Substitutions in a minibinder against ribosomal silencing factor RsfS

The target was ribosomal silencing factor RsfS from Bacteroidota.

Target sequence: MIRAKVRKVNPTSTKTLVECIVKGILEKKGLEIVTLDLAKINSTICDSFVICHGTSRTHVVALADSVEEIVKKEVGLMPRRKEGTSNGEWVLLDYMDVVVHVFQEPIRHFYKLEALWADAPRTQVVDI

Starting binder sequence: NPPQKVSDTFLKQMAVLFRKGLEKYYEDEDEIDEIIDELLKKIKEGGLEAAKYALDYVRNLKNQ

Computed backbone of the complex, before any changes:
Amino acid sequence: MIRAKVRKVNPTSTKTLVECIVKGILEKKGLEIVTLDLAKINSTICDSFVICHGTSRTHVVALADSVEEIVKKEVGLMPRRKEGTSNGEWVLLDYMDVVVHVFQEPIRHFYKLEALWADAPRTQVVDI
Amino acid sequence: NPPQKVSDTFLKQMAVLFRKGLEKYYEDEDEIDEIIDELLKKIKEGGLEAAKYALDYVRNLKNQ
Repeated sequence: MIRAKVRKVNPTSTKTLVECIVKGILEKKGLEIVTLDLAKINSTICDSFVICHGTSRTHVVALADSVEEIVKKEVGLMPRRKEGTSNGEWVLLDYMDVVVHVFQEPIRHFYKLEALWADAPRTQVVDI
Repeated sequence: NPPQKVSDTFLKQMAVLFRKGLEKYYEDEDEIDEIIDELLKKIKEGGLEAAKYALDYVRNLKNQ
């Protein structure tokens, strides 16, 4: 009997998951979308970060909701962990191999998350 | 000696990242919790600079 009790294993490649996440961010006009390839630096945390910002608390929440909706619809995944929605300053969505960070812009510039992983290959996503 | 400011939100997000790294190498949840608490205490005392050192520790666990 191998069925309803098996938690969904993440069958989706990191690339496909990142693409769906980026789609959710773009749907709500998330800004300055960056991906960090943590697998290239042998990080123990996860394979990739996806980082963006919004212009307000409301915009940040809308971005996070859009990511969750699109990832669920197209990949069938829910975040393993989610943090920060109550404040809307920095929402973190943990999808196992990929962690999504949605900031308010001033909070992003204050913490400079990208600088903490400056050794990771960085890609800026272009809107199309 | 003023530490760089960190918020409770920052600490919570760092705790998530620390757990993700630690759970690959530690099985005991109480041990993981103790390590996270110590790392967060250091960040409260040393600010963002301490957070960098804590992340470097967690990122390099497999190199030991």

All structures and outcomes described here were computed predictions, not laboratory measurements.

The first step made the substitution Y25Q in helix 1 of the binder, where Tyr25 had rested against target Thr44. Predicted binding stayed about level with that of the template, meaning the best design so far, and the change was not kept. Gln25 made no steady contact and binder Lys24 lost a hydrogen bond to Thr44, while binder Met14 met target Trp90. The tyrosine ring appeared dispensable.

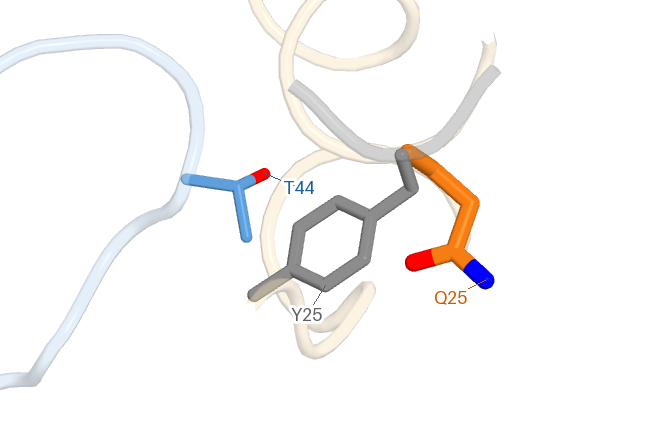
Y25Q beside target Thr44, with the old side chain in gray, the new one in orange and target residues in blue. Dashes in these pictures mark polar contacts in a single prediction; a bond that most other predictions lack is treated as absent in the text.

Q13I replaced a helix 1 glutamine that touched target Glu83, Trp90 and Leu92 and hydrogen-bonded to the Trp90 backbone. As a result, predicted affinity was gained, and the variant became the template. Ile13 kept only the packing against Trp90 and Leu92. A branched hydrocarbon probably suited these nonpolar neighbors well enough to outweigh the lost bond.

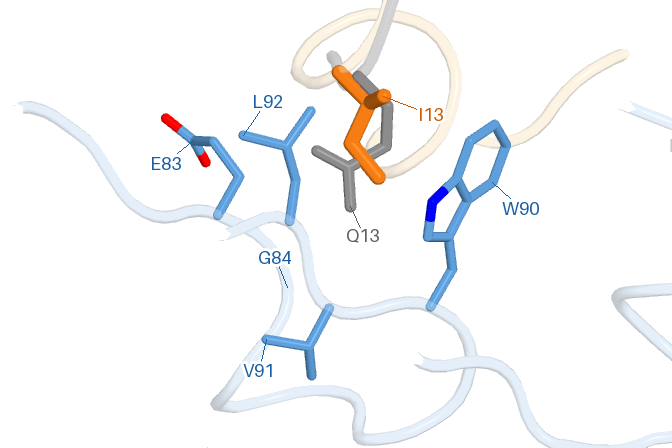
Q13I among target Glu83, Trp90 and Leu92.

The E27Y variant altered a binder loop glutamate that had no steady target contact. It was predicted to bind more weakly than the template and was set aside. Tyr27 found no partner either, and the binder sat differently on the target. Local contacts did not explain the loss.

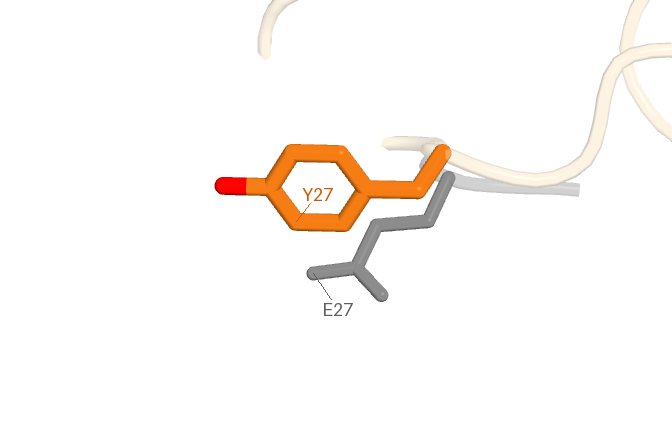
E27Y, with the old binder laid onto the new pose.

F10W enlarged a helix 1 ring that lay against target Trp90 and Tyr111. For this binder, the substitution was predicted to hinder binding. Trp10 kept both contacts and even added a hydrogen bond to Tyr111, so the cause was not evident, although the larger ring may have fitted less comfortably.

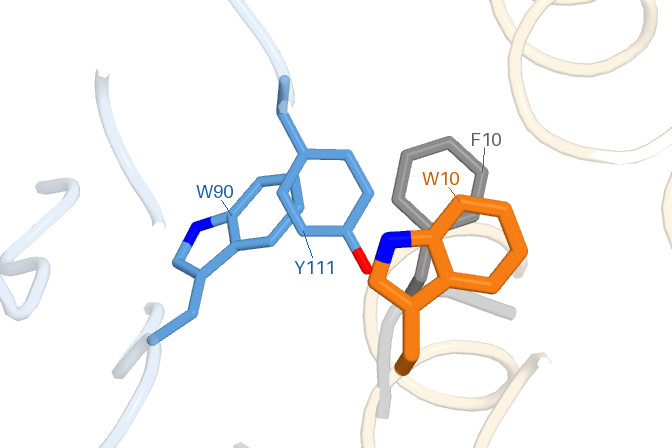
F10W beside target Trp90 and Tyr111.

E23Q removed the charge from a helix 1 glutamate that formed salt bridges with target Arg80 and Arg81. In predicted binding, the variant was roughly on par with the template, which was retained. Both bridges disappeared, as did a contact between binder Lys12 and target Glu83. The bridges presumably contributed little, as is common when water competes for charged groups.

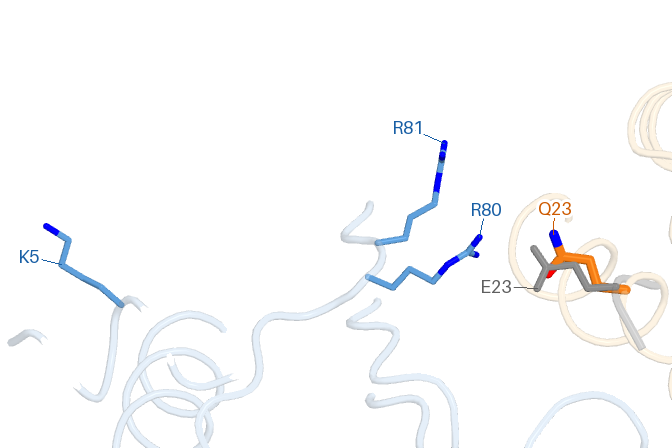
E23Q near target Lys5, Arg80 and Arg81.

The next step paired S7L, at a loop serine that grazed target Tyr111, with K52Q, at a helix 3 lysine lying on target Leu116. Predicted binding went down. Both new residues kept the old contacts, and binder Val6 came to rest on Tyr111. Nothing in these contacts accounted for the decline or singled out either substitution.

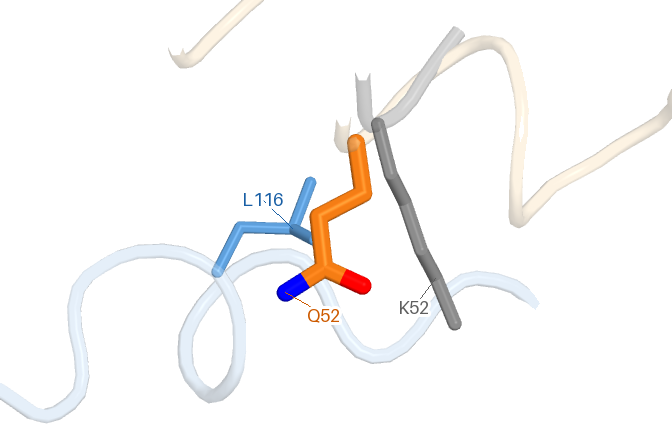
K52Q beside target Leu116.

K24M and L55F were made together, where Lys24 of helix 1 touched target Thr44 and Leu55 of helix 3 touched target Trp117. The result was a loss of predicted affinity. Met24 kept Thr44 and reached target Lys5 and Arg7, Phe55 added target Ile45 and Leu116, and binder Ser7 hydrogen-bonded to target Tyr111. Wider contact evidently did not ensure a better fit.

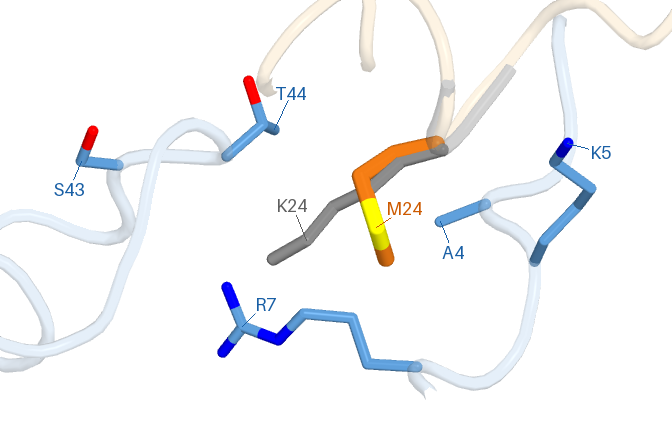
K24M among target Lys5, Arg7 and Thr44.

The L17K variant changed a helix 1 leucine nestled against target Phe49, Leu92 and His101. It was predicted to be by far the weaker binder, and it could not be placed reliably on the target. The likely reason was the cost of burying a charge in a largely nonpolar site.

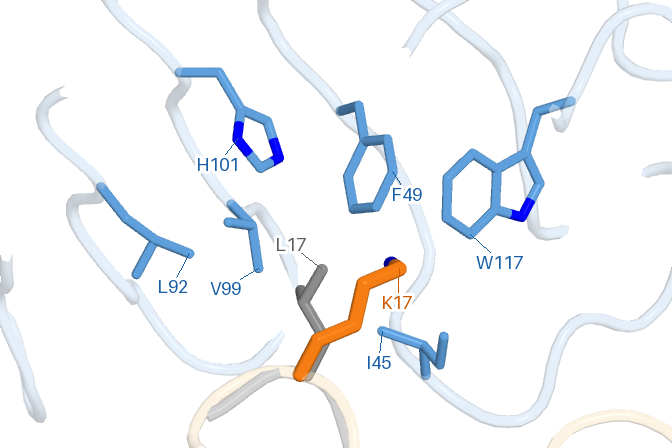
L17K laid onto the earlier design's pose, near target Phe49, Leu92 and His101.

E27D shortened the binder loop glutamate that lacked a partner, while N60H replaced a helix 3 asparagine that brushed target Thr44. Together they hindered binding in the model. Neither new residue held a steady contact and the binder shifted position, leaving the responsible substitution unidentified.

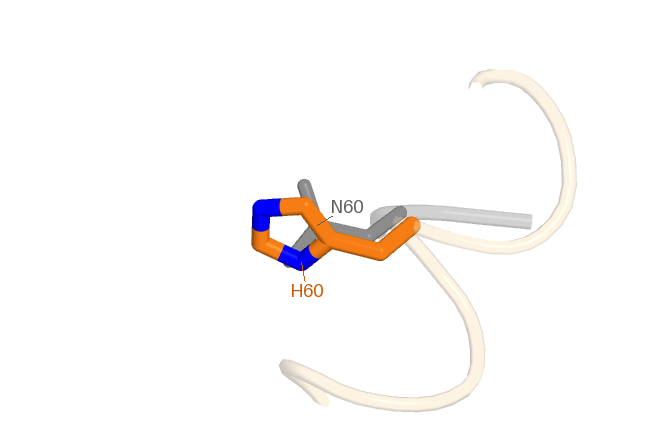
N60H, with the old binder laid onto the new pose.

L61Q put an amide in place of a binder loop leucine in light contact with target Thr44. In expected binding, the variant was inferior to the template. Gln61 made no steady contact and the pose changed. So faint an original contact offered little explanation.

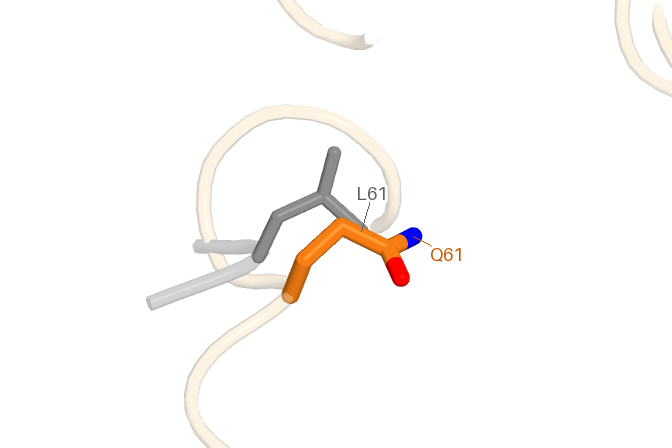
L61Q, with the old binder superimposed on the new pose.

Another step combined I13Q, at the isoleucine lying on target Trp90 and Leu92, with E27D in the binder loop. Predicted binding fell. Gln13 recovered its contact with target Glu83 and its bond to the Trp90 backbone, while Asp27 had no steady partner. This agreed with the earlier preference for isoleucine, although Asp27 may have shared in the loss.

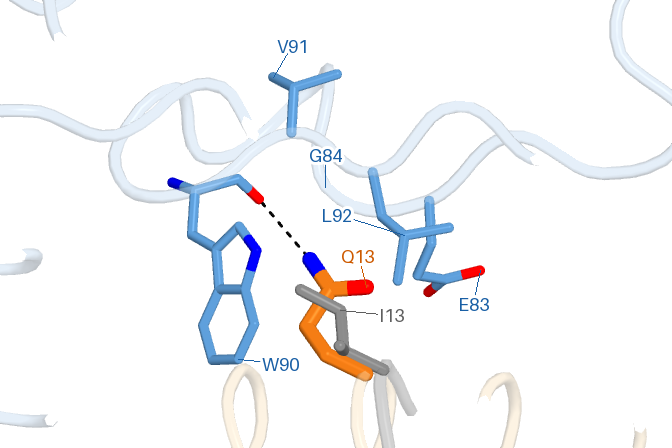
I13Q among target Glu83, Trp90 and Leu92.

G21N and R59L came next. Gly21 of helix 1 lay just within reach of target Thr44 and Ile45. Arg59 of helix 3 hydrogen-bonded to the backbone of target Leu116, leaned on target Trp117 and formed a salt bridge with target Asp119. With these substitutions, much predicted affinity was lost. In an altered pose, Asn21 had no steady contact and Leu59 met target Phe110. Loss of the arginine's bonds, crowding at the former glycine, or both could have been responsible.

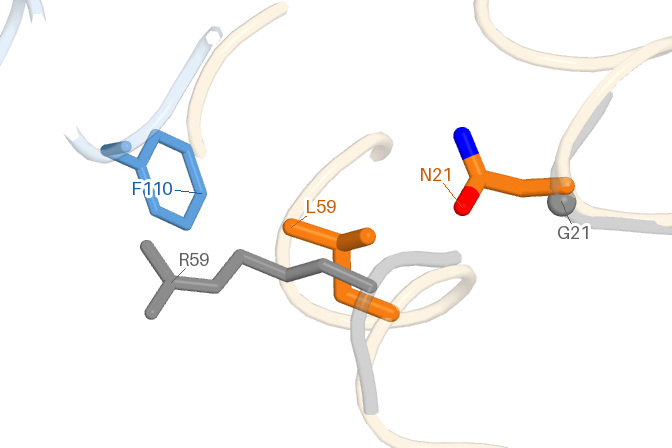
R59L and G21N with target Phe110, the old binder laid onto the new pose.

The T9N variant replaced a helix 1 threonine that skimmed target Gly84, Asn87 and Trp90. It was predicted to be the stronger binder and became the template. Asn9 settled against Asn87 and hydrogen-bonded to the Trp90 backbone, although binder Lys12 left target Glu83. The amide probably helped by restoring a bond like the one given up with Gln13, while Ile13 kept its nonpolar packing.

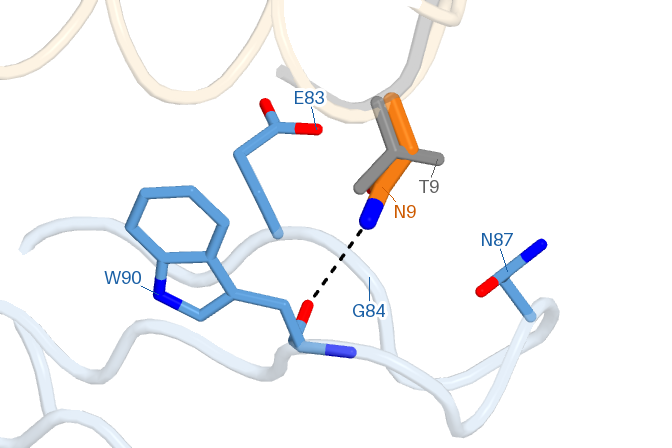
T9N near target Gly84, Asn87 and Trp90.

L17Q returned to the binder leucine seated on target Phe49, Leu92 and His101. It was predicted to hinder binding severely. Gln17 retained only Leu92. Since a neutral amide and a charged lysine both fared so badly, the site seemed to reject polar groups generally.

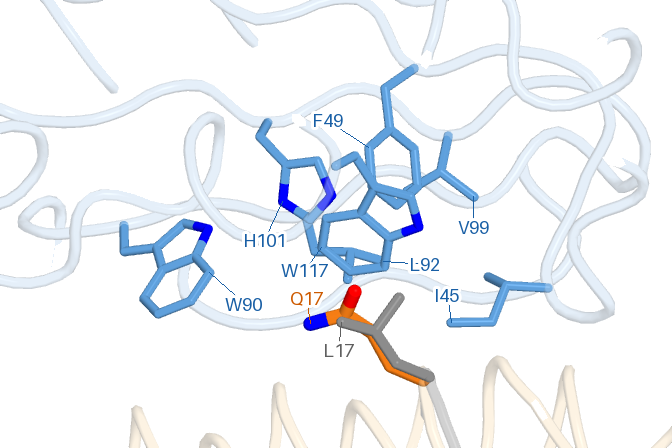
L17Q among target Ile45, Phe49, Leu92 and His101.

N63I changed a loop asparagine near the binder's C terminus that had no steady target contact. The variant was inferior to the template in computed binding. Ile63 also lacked a partner, and binder Lys62 lost its contact with target Asn42. The nonpolar side chain may have unsettled the tail.

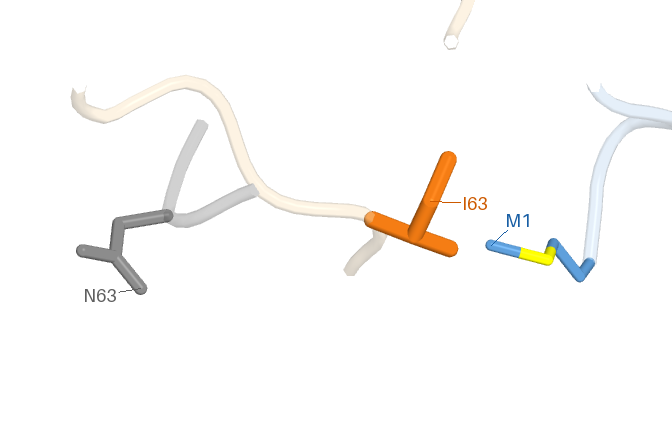
N63I near target Met1, with the old binder laid onto the new pose.

Y25V and K52Y were introduced together, where binder Tyr25 rested on target Thr44 and binder Lys52 on target Leu116. Predicted binding went up, and both entered the template. Val25 only grazed Thr44, while Tyr52 hydrogen-bonded to the backbone of target Tyr111. Binder Leu17 and Val58 gained contact with target Ile45, and binder Leu55 moved from target Trp117 to Leu116. Hydrogen bonds from binder Val58 and Lys62 were lost. The new bond and the repacking plausibly outweighed these losses, but neither substitution was tested alone.

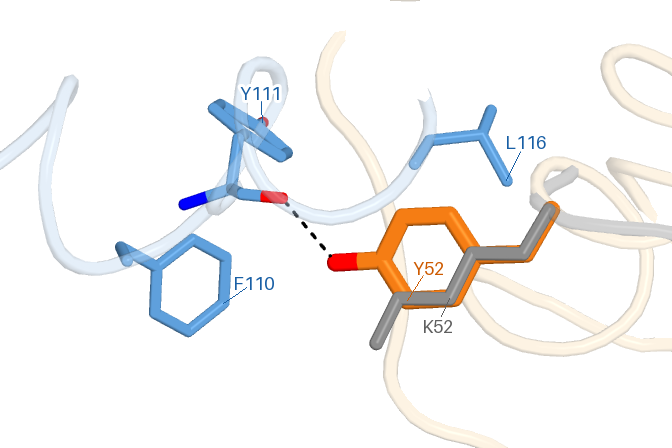
K52Y beside target Phe110, Tyr111 and Leu116.

V58L lengthened a helix 3 side chain that lay against target Ile45. Predicted affinity was lost as a result, and the template stood. Leu58 made a hydrogen bond through its backbone to target Thr44, but both it and binder Leu17 lost Ile45, and binder Arg59 lost its backbone bonds to Thr44. The extra bulk probably disturbed a close fit.

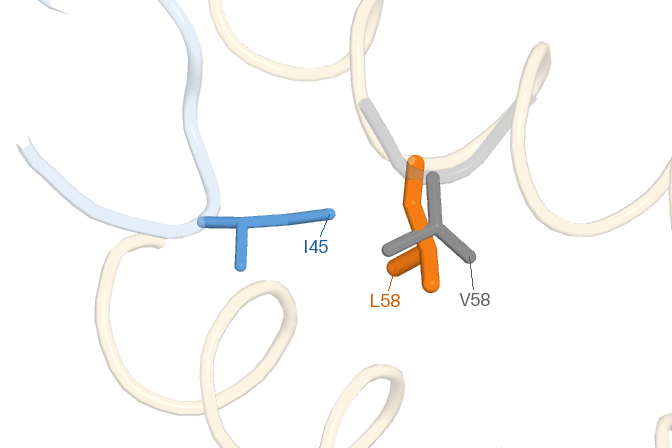
V58L beside target Ile45.

The best design carried T9N, Q13I, Y25V and K52Y. It was predicted to bind far better than the starting binder, and its interface was modelled with confidence.

Final binder sequence: NPPQKVSDNFLKIMAVLFRKGLEKVYEDEDEIDEIIDELLKKIKEGGLEAAYYALDYVRNLKNQ

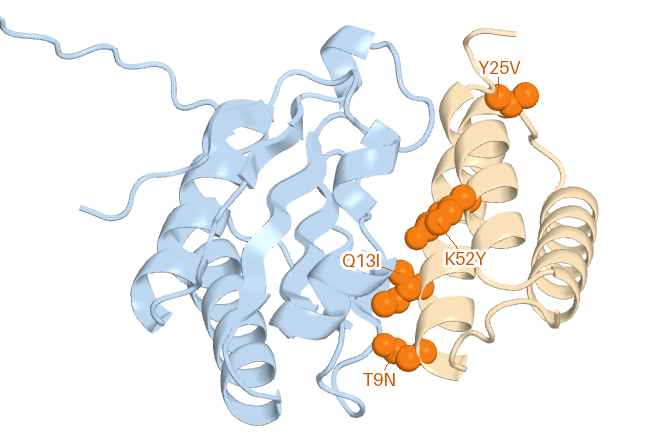
The final complex, with the target in pale blue, the binder in pale orange and side chains that differ from the start as orange spheres.

The predictions favored a binder whose helix 1 covered target Ile45, Trp90, Leu92, His101 and Tyr111 with nonpolar side chains: leucine at 17 above all, isoleucine at 13 and phenylalanine at 10. Around these, they favored hydrogen bonds to the target backbone from binder Asn9 and from Tyr52, the latter in company with Val25. Compact Val58 suited target Ile45, and the binder did best retaining Gly21 together with Arg59, which paired with target Asp119. The salt bridges of binder Glu23 seemed optional.

The predictions most strongly disfavored polar residues at binder position 17 and the joint substitution G21N and R59L. They also went against larger side chains at 10 and 58, the K24M and L55F pair, and the loop substitutions tried at 27, 61 and 63, where little direct contact did not mean freedom to change.